# Fitting a nanobody to a charged sheet on ribosomal protein eS24

An exposed β-sheet poses an awkward chemical problem. Its hydrophobic side chains lie among charged ones, so a binder that covers the former must also compensate the latter for the water they lose. The site considered here, on small ribosomal subunit protein eS24 from Candidatus Bathyarchaeota, mixed valines, leucines and isoleucines with lysines and acidic residues.

The target sequence, possibly one domain of the protein, was: MEIKFVSVKKNPLLNRKEVDFLIEQYSTKTPSRLEVKRKIAAEMKSSEETVFVKKMKTLTGSNITVGIANIYETSKIAELIEPEHIKKRNLKKEKKEEEAKK

The starting nanobody (VHH) was: QVQLQESGGGLVQAGGSLRLSCAASGSISSTWIMTWYRQAPGKQREWVATMFSDGGPIYASSVEGRFTLSRDNAKNTVYLQMNSLKPEDTAVYYCNLMIEEGDYWGQGTQVTVSS

Folding the sequences together gives this model.
Amino acid sequence: MEIKFVSVKKNPLLNRKEVDFLIEQYSTKTPSRLEVKRKIAAEMKSSEETVFVKKMKTLTGSNITVGIANIYETSKIAELIEPEHIKKRNLKKEKKEEEAKK
Amino acid sequence: QVQLQESGGGLVQAGGSLRLSCAASGSISSTWIMTWYRQAPGKQREWVATMFSDGGPIYASSVEGRFTLSRDNAKNTVYLQMNSLKPEDTAVYYCNLMIEEGDYWGQGTQVTVSS
């Protein structure tokens, strides 16, 4: 998949970057939020823990997905600011691992 | 709470022009994506064009070169200028606003292009 950051805005009050992105997909299904999160982290040279996909959707009748994400300076700041429902979506895999240890 | 109102639809002869408006009321974050869709009777809703808060626009291939997006940030309004209209452009046109807090739709405006 190819990702383009259409807008990158720094928010110094919240210590994060706020981005609009566009993904063009040729031979794959609609990317998952986790795949998008990983791609953004790689492209922005950031850790996955600091990247939060807020909204994304595929434009009907196209191979284009558009979305909005926040990229924090640190995971500490992200934990303080990001809403719980967004954090839960981004931490789904850790919950499964904890259950398996029992 | 955000509300969207489309306007500018109507009846026009083929080859004519219309300008649609999507006006947003309420508080809008600085990062947003606004998309025009259309739906003809008996067909699936299809993407027409998208404007980003600080970039774009992008267009579906069926309308590129004929349709132009623009915006007036002071009025929180996005415009769709539709030129060289064809009967196949006949549809209800919807605007959609995506912001981090939600995904909002207008009620639609009818565009009818007669031959």

All structures and effects came from comparing computer-predicted interfaces, and none was measured. Each mutant was built on the best design so far and judged against it. Numbering runs sequentially along each chain rather than by an antibody scheme, and residues belong to the binder unless assigned to the target. CDR1, CDR2 and CDR3 are the binder's three variable loops.

## p.Asn96Gln/p.Ile99Asp/p.Gly102Arg

For the binder carrying p.Asn96Gln/p.Ile99Asp/p.Gly102Arg, predicted association was disfavored relative to the starting design. In CDR3, Asn96 had hydrogen-bonded to target Lys57, whereas the longer glutamine only rested against it. Asp99 merely grazed target Lys55, Arg102 found no steady partner, and Ile33 and the Ser53 backbone lost contact with target Asp20. The new charges thus bought no salt bridge.

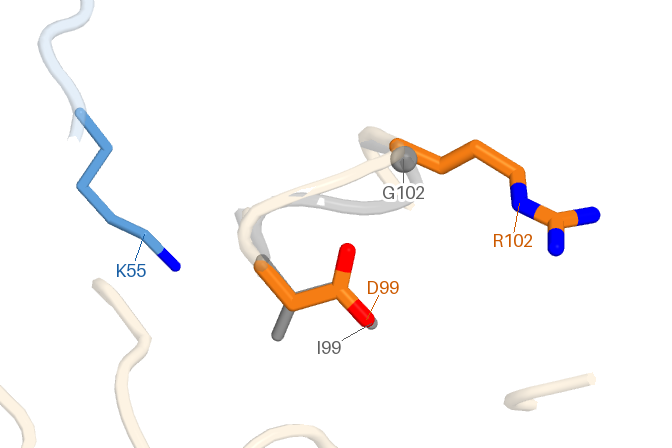
Mutations p.Ile99Asp/p.Gly102Arg near target Lys55, with the old binder laid onto the new pose, old side chains gray, new ones orange and target residues blue. Throughout, dashed lines are the polar contacts of just the one model drawn; the text counts only contacts that most of the models share.

## p.Gly55Lys/p.Asp103Ser

The binder bearing p.Gly55Lys/p.Asp103Ser underperformed the starting design in the prediction. Its new CDR2 lysine lay against target Val6, but serine in CDR3 could not keep the salt bridge from Asp103 to target Lys57. Losing that charge pair may have outweighed the added packing.

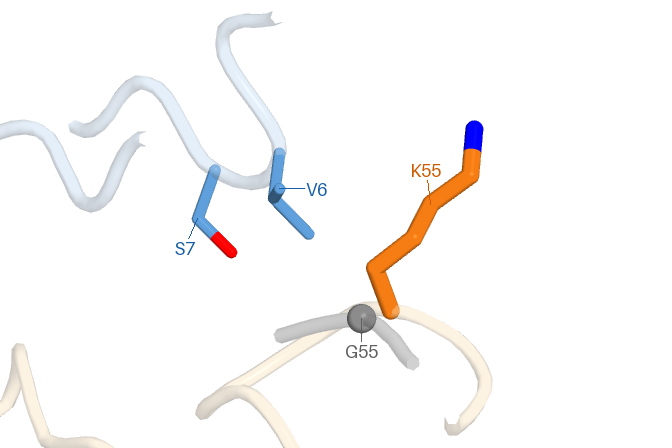
Mutation p.Gly55Lys beside target Val6 and Ser7.

## p.Ile28Val/p.Asp54Asn/p.Ile99Thr

With p.Ile28Val/p.Asp54Asn/p.Ile99Thr, the binder was expected to bind less readily. Asp54 in CDR2 had rested against target Lys9, which the neutral asparagine only brushed, and the Ser30 backbone lost its hydrogen bond to the same lysine. Thr99 gained a backbone hydrogen bond to target Lys55, while position 28 stayed off the interface. Removing a negative charge beside a lysine plausibly contributed.

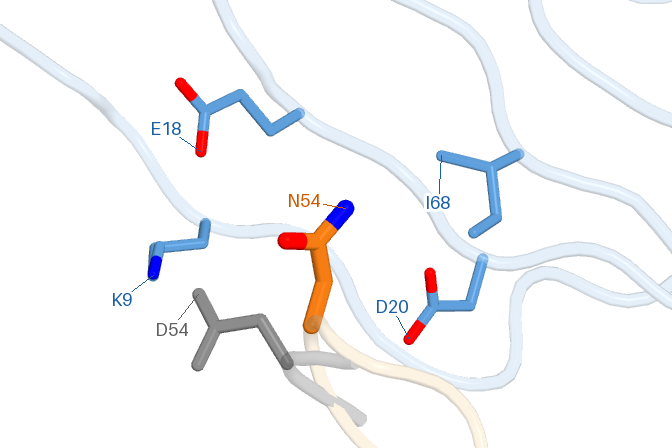
Mutation p.Asp54Asn near target Lys9, Glu18 and Asp20, with the old binder laid onto the new pose.

## p.Ser53Arg

The p.Ser53Arg mutant showed essentially unchanged predicted binding and was not kept. Ser53 in CDR2 had hydrogen-bonded to target Lys9 and Asp20. Arginine gave up those bonds and brought a like charge near that lysine, although a new hydrogen bond from Thr31 to target Asp20 may have compensated.

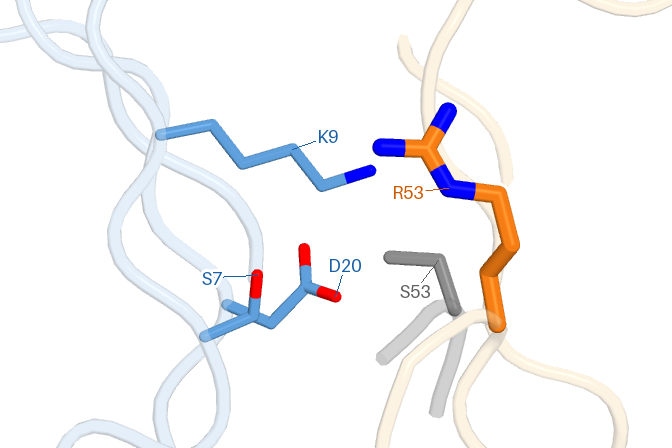
Mutation p.Ser53Arg with target Ser7, Lys9 and Asp20.

## p.Ser30Thr/p.Phe52Val/p.Asp54Trp

For the binder carrying p.Ser30Thr/p.Phe52Val/p.Asp54Trp, modelled association was strongly disfavored. Phe52 in CDR2 had covered target Val6, Asp20, Leu22 and Val66, while Ser30 and Asp54 had met target Lys9. The mutant could not be placed reliably, so its contacts were unknown. Shrinking the central aromatic residue and replacing a nearby acid with a bulky ring were both plausible causes.

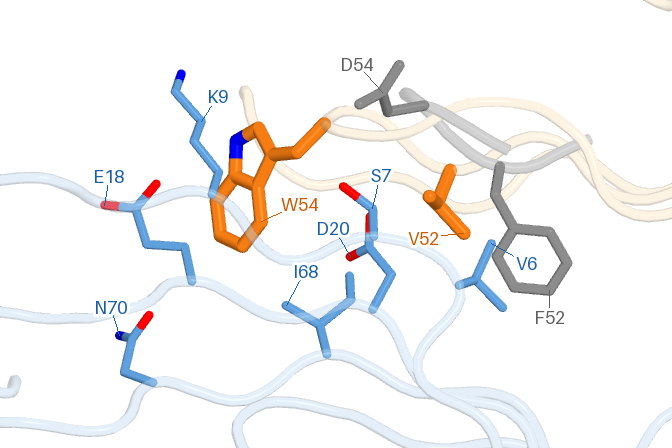
Mutations p.Phe52Val/p.Asp54Trp with target Val6, Lys9, Glu18 and Asp20.

## p.Thr31Arg/p.Met98Leu/p.Glu101Asp

The binder bearing p.Thr31Arg/p.Met98Leu/p.Glu101Asp was predicted to outperform the starting design, and all three mutations were carried forward. Thr31 in CDR1 had simply leaned on target Ile68. Arginine reached further, lying against target Glu18 and hydrogen-bonding to target Asn70 and the backbone of target Val19 and Ala69, despite the like charge of target Arg16 nearby.

In CDR3, Leu98 kept methionine's contacts with target Lys55 and Lys57 but lost target Val66, and Asp101 had no steady partner. Arginine's ability to donate several hydrogen bonds was the likeliest benefit, though this mutant did not isolate it.

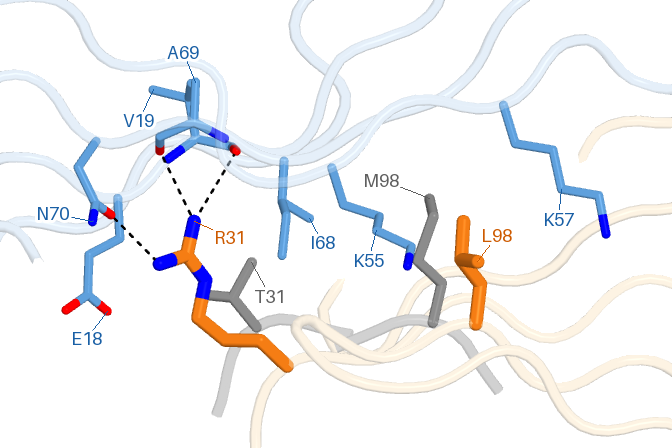
Mutations p.Thr31Arg/p.Met98Leu with target Glu18, Val19, Lys55, Lys57, Ala69 and Asn70.

## p.Gly56Asn/p.Leu98Phe/p.Gly102Asp

Given p.Gly56Asn/p.Leu98Phe/p.Gly102Asp, the binder was computed to bind far less readily than the best design so far. Phe98 added target Met56 to leucine's contacts, Asn56 and Asp102 stayed at the margins, and Glu100 lost a salt bridge with target Lys54. These changes hardly explained so large a drop, although replacing two glycines might have strained the loops.

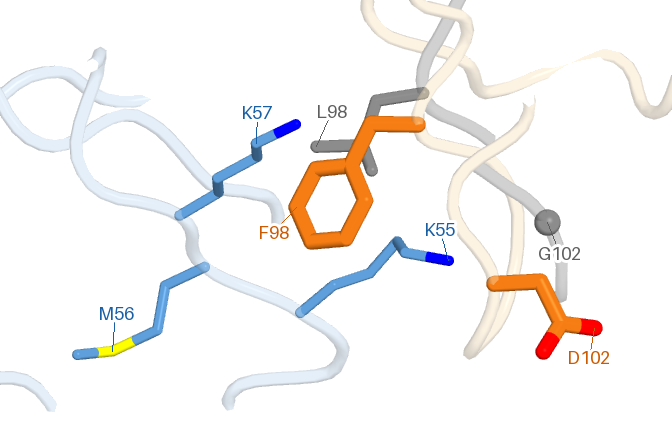
Mutations p.Leu98Phe/p.Gly102Asp with target Lys55, Met56 and Lys57.

## p.Thr35Val/p.Asn96Trp

The p.Thr35Val/p.Asn96Trp mutant showed reduced binding in the model. Val35 settled against target Leu59 and Trp96 against target Lys57, where their predecessors had made only glancing contact. Polar contacts also appeared elsewhere, so the contacts did not account for the decline.

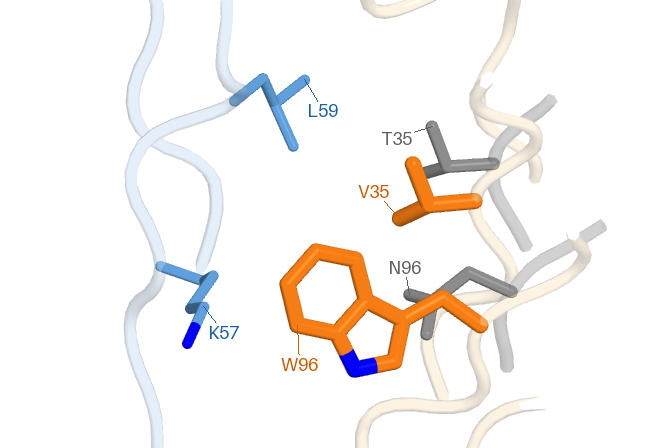
Mutations p.Thr35Val/p.Asn96Trp with target Lys57 and Leu59.

## p.Arg31Asp/p.Phe52Leu/p.Gly102Arg

For the binder carrying p.Arg31Asp/p.Phe52Leu/p.Gly102Arg, predicted association was heavily disfavored. Asp31 abandoned arginine's hydrogen-bond network and paired with target Lys54 instead. Leu52 kept contact with target Asp20 but lost target Val6 and Val66, and Arg102 again lacked a partner. Two probable anchors had been disturbed at once.

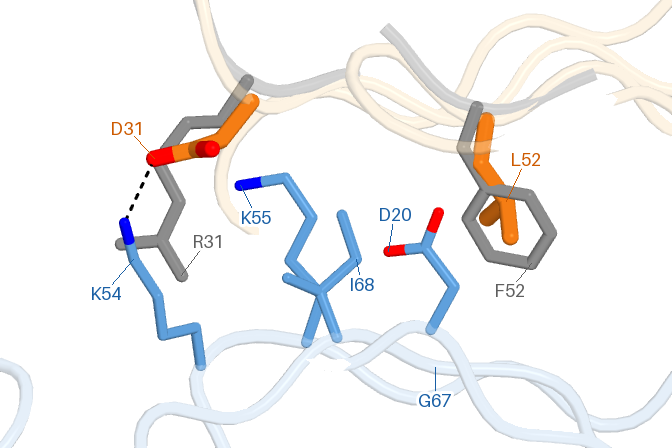
Mutations p.Arg31Asp/p.Phe52Leu with target Asp20, Lys54 and Lys55, the old binder laid onto the new pose.

## p.Met34Leu

The binder bearing p.Met34Leu outperformed the best design so far in the prediction, and the mutation was kept. Neither side chain at this CDR1 position touched the target steadily. Elsewhere, Asp54 no longer sat close to the like-charged target Asp20, but Leu98 lost contact with target Lys57 and Glu100 lost its salt bridge to target Lys54. The contacts gave no clear explanation, leaving an indirect effect on loop shape as one possibility.

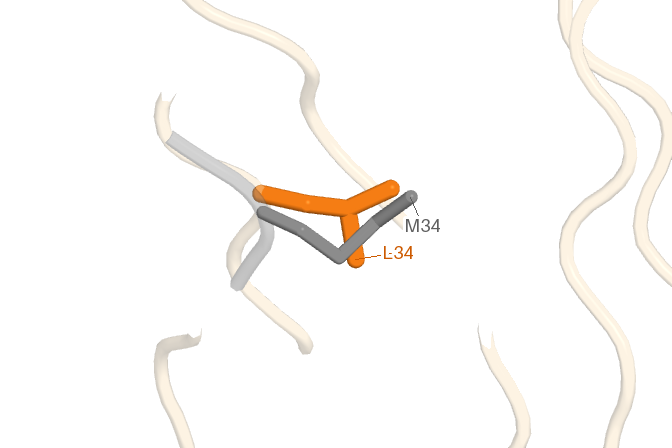
Mutation p.Met34Leu, with no target residue near enough to draw.

## p.Phe52Met/p.Asp54Phe

With p.Phe52Met/p.Asp54Phe, the binder was expected to engage the target less readily. Met52 touched target Val6 and Asp20 but no longer target Val66. Phe54 made backbone hydrogen bonds to target Ser7 and Asp20, yet forfeited aspartate's salt bridge with target Lys9. The new contacts apparently could not replace the ring at 52, the charge at 54, or both.

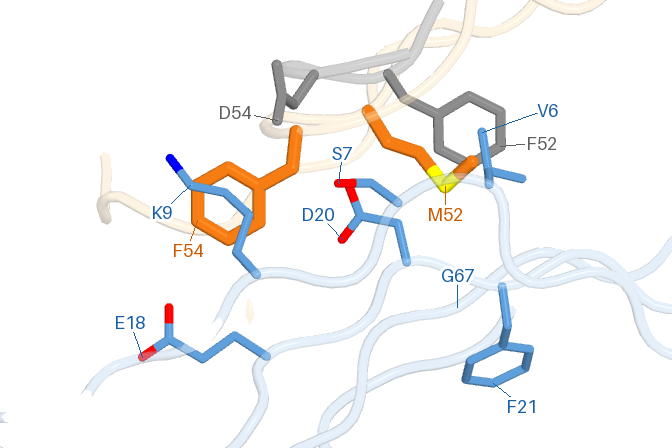
Mutations p.Phe52Met/p.Asp54Phe with target Val6, Ser7, Lys9 and Asp20.

## p.Gly56Thr/p.Gly102Arg

The p.Gly56Thr/p.Gly102Arg mutant showed weaker computed binding. Thr56 gained packing against target Val6, while Arg102 made no lasting contact. Although CDR3 picked up hydrogen bonds, Asp54 lost its salt bridge to target Lys9 and Arg31 its bond to the backbone of target Val19. The cost may therefore have arisen away from the mutated positions.

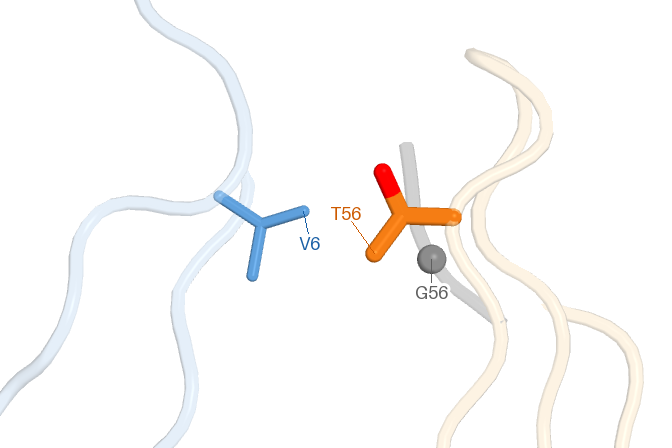
Mutation p.Gly56Thr beside target Val6.

## p.Gly55Tyr/p.Asp101Tyr

For the binder carrying p.Gly55Tyr/p.Asp101Tyr, predicted association was favored over the best design so far, and both mutations were retained. Gly55 had only skimmed target Val6. Tyrosine laid its ring against target Val6 and Lys4 and hydrogen-bonded to that lysine, suiting a side chain with a greasy stem and a polar tip.

Arg31 also gained a salt bridge with target Asp20, while Ile58 eased off target Leu22. Tyr101 scarcely reached target Lys55, making position 55 the likelier, though unproven, source of the gain.

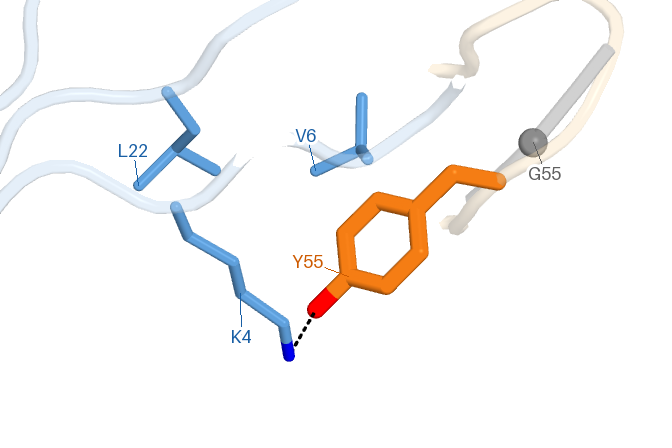
Mutation p.Gly55Tyr with target Lys4, Val6 and Leu22.

## p.Ile33Pro/p.Tyr55Lys/p.Asn96Tyr

The binder bearing p.Ile33Pro/p.Tyr55Lys/p.Asn96Tyr was predicted to fall far short of the best design so far. No trustworthy pose emerged. Beforehand, Ile33 had covered target Val66, Gly67 and Ile68, Tyr55 had engaged target Lys4, and Asn96 had rested on target Lys57. Proline might have distorted CDR1, and the new lysine might have repelled target Lys4, but the causes could not be separated.

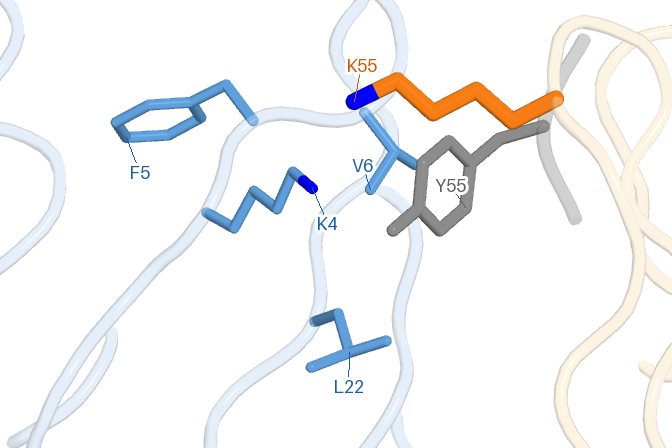
Mutation p.Tyr55Lys near target Lys4, Phe5 and Val6, with the mutant laid onto the earlier design's pose.

## p.Phe52Leu

With p.Phe52Leu alone, the binder was modelled to bind far less readily. Phenylalanine had spanned target Val6, Asp20, Leu22 and Val66, whereas leucine reached only the first, and Ile33 also lost target Ile68. Hydrophobicity alone seemed insufficient. A need for a broad, flat ring would also fit the earlier mutants containing valine, leucine or methionine here.

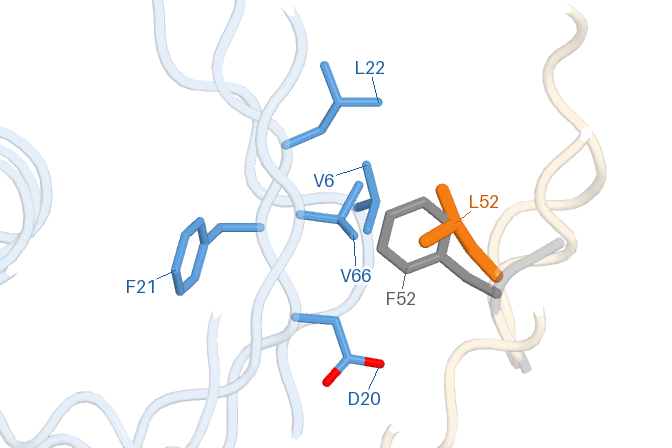
Mutation p.Phe52Leu with target Val6, Asp20, Leu22 and Val66.

## p.Arg31His/p.Tyr55Phe

The p.Arg31His/p.Tyr55Phe mutant showed reduced predicted binding. His31 hydrogen-bonded to target Asp20 in place of the salt bridge and missed arginine's bonds to target Val19, Ala69 and Asn70. Phe55 preserved the ring's packing but had no hydroxyl to offer target Lys4. Either polar loss could have mattered.

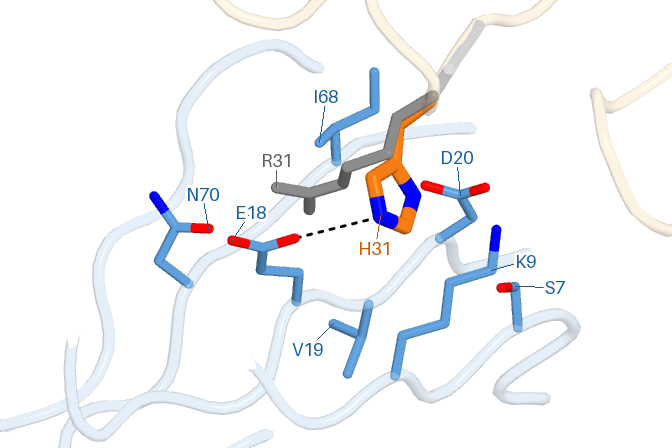
Mutation p.Arg31His with target Lys9, Glu18, Val19, Asp20 and Asn70.

## p.Arg31Tyr

For the binder carrying p.Arg31Tyr, computed association was disfavored. Tyrosine lay against target Glu18 and Ile68 and kept a hydrogen bond to target Asn70, but lost the bonds to the target backbone and the salt bridge with target Asp20. Neighboring residues regained some starting contacts without making up the difference. This single mutation suggested that arginine's charge and multiple donors mattered more than its bulk.

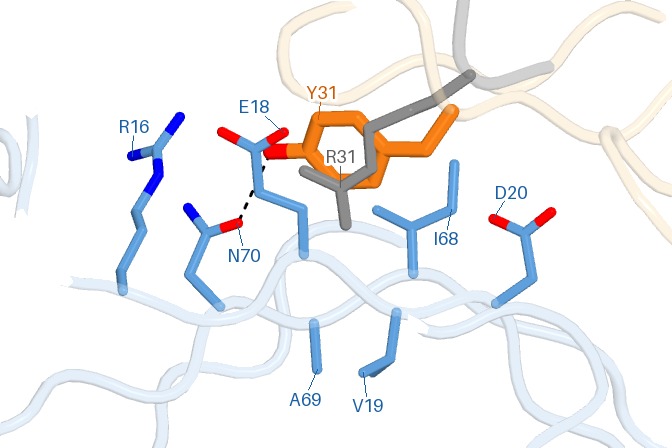
Mutation p.Arg31Tyr with target Glu18, Asp20, Ile68 and Asn70.

## p.Tyr55Asp

The binder bearing p.Tyr55Asp underperformed the best design so far in the model. Aspartate still touched target Val6 but, despite its complementary charge, lost contact with target Lys4, probably because it was too short. Arg31 and Phe52 also lost their contacts with target Asp20.

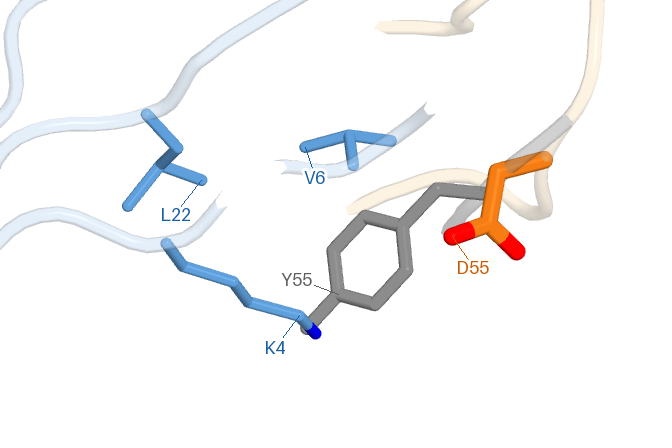
Mutation p.Tyr55Asp with target Lys4, Val6 and Leu22.

## p.Asp54Asn/p.Ile58Arg/p.Glu100Gln

Given p.Asp54Asn/p.Ile58Arg/p.Glu100Gln, the binder was predicted to bind less readily. Arg58 in CDR2 gained packing on target Leu22 and a salt bridge with target Glu24. Gln100 kept glutamate's contacts with target Lys54 and Asn70 while removing a like charge near target Glu82. Asn54, however, lost the salt bridge to target Lys9 and the hydrogen bond to target Ser7, which made it the leading suspect.

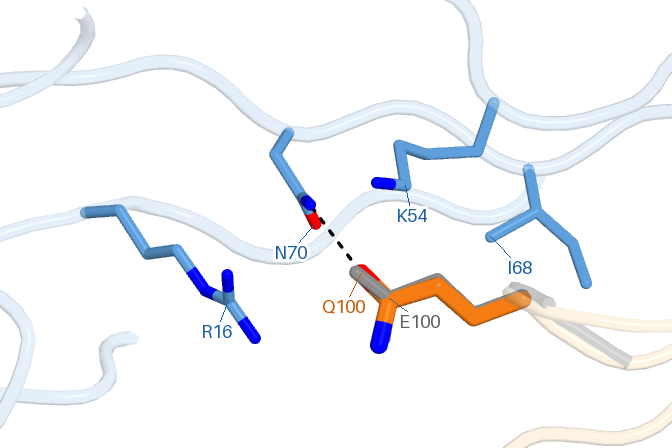
Mutation p.Glu100Gln with target Arg16, Lys54, Ile68 and Asn70.

## The resulting design

The best design overall carried p.Thr31Arg/p.Met34Leu/p.Gly55Tyr/p.Met98Leu/p.Glu101Tyr relative to the start. It was predicted to bind far better than the starting nanobody, with a confidently modelled interface.

Its sequence was: QVQLQESGGGLVQAGGSLRLSCAASGSISSRWILTWYRQAPGKQREWVATMFSDYGPIYASSVEGRFTLSRDNAKNTVYLQMNSLKPEDTAVYYCNLLIEYGDYWGQGTQVTVSS

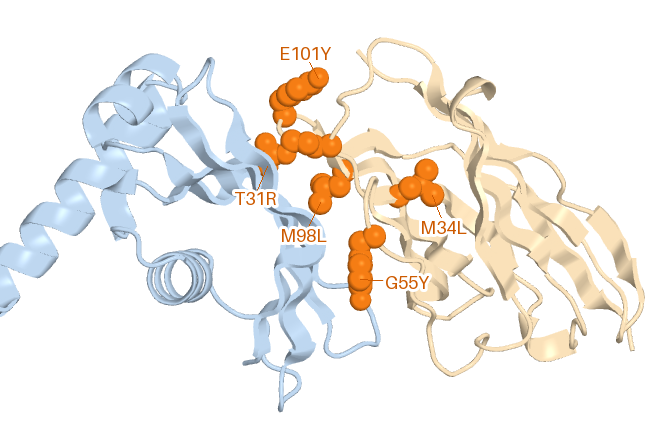
The whole final complex, with the target pale blue, the binder pale orange and side chains that differ from the start as orange spheres.

## What this target wanted from a binder

The predictions favored aromatic rings over the sheet's hydrophobic patch, bordered by polar groups long enough to reach their partners. Single mutations supported three positions most directly. Phe52 supplied a broad ring across target Val6, Leu22 and Val66. Arg31 supplied a long, positive hydrogen-bond donor for target Asp20, Asn70 and the nearby backbone. Tyr55 offered both packing and a hydrogen bond to target Lys4. Leucine was also preferred to methionine at 34, without contacting the target.

Other positions had less direct support. The favored design kept acids at 54 and 103, facing target Lys9 and Lys57 respectively, and aliphatic side chains at 33 and 98 against the target's strands. Asn96 rested on target Lys57, and Glu100 met target Lys54 and Asn70. Framework Trp47, which was never varied, held the target's Leu59 to Ile64 segment.

The predictions argued against leucine in place of the ring at 52, and against giving up Arg31 or Tyr55. Every mutant that replaced Asp54, Gly56, Asn96 or Gly102, or put proline at 33, also fared worse, although always alongside other mutations. Extra bulk or charge was best placed where it had a partner within reach and left the main anchors intact.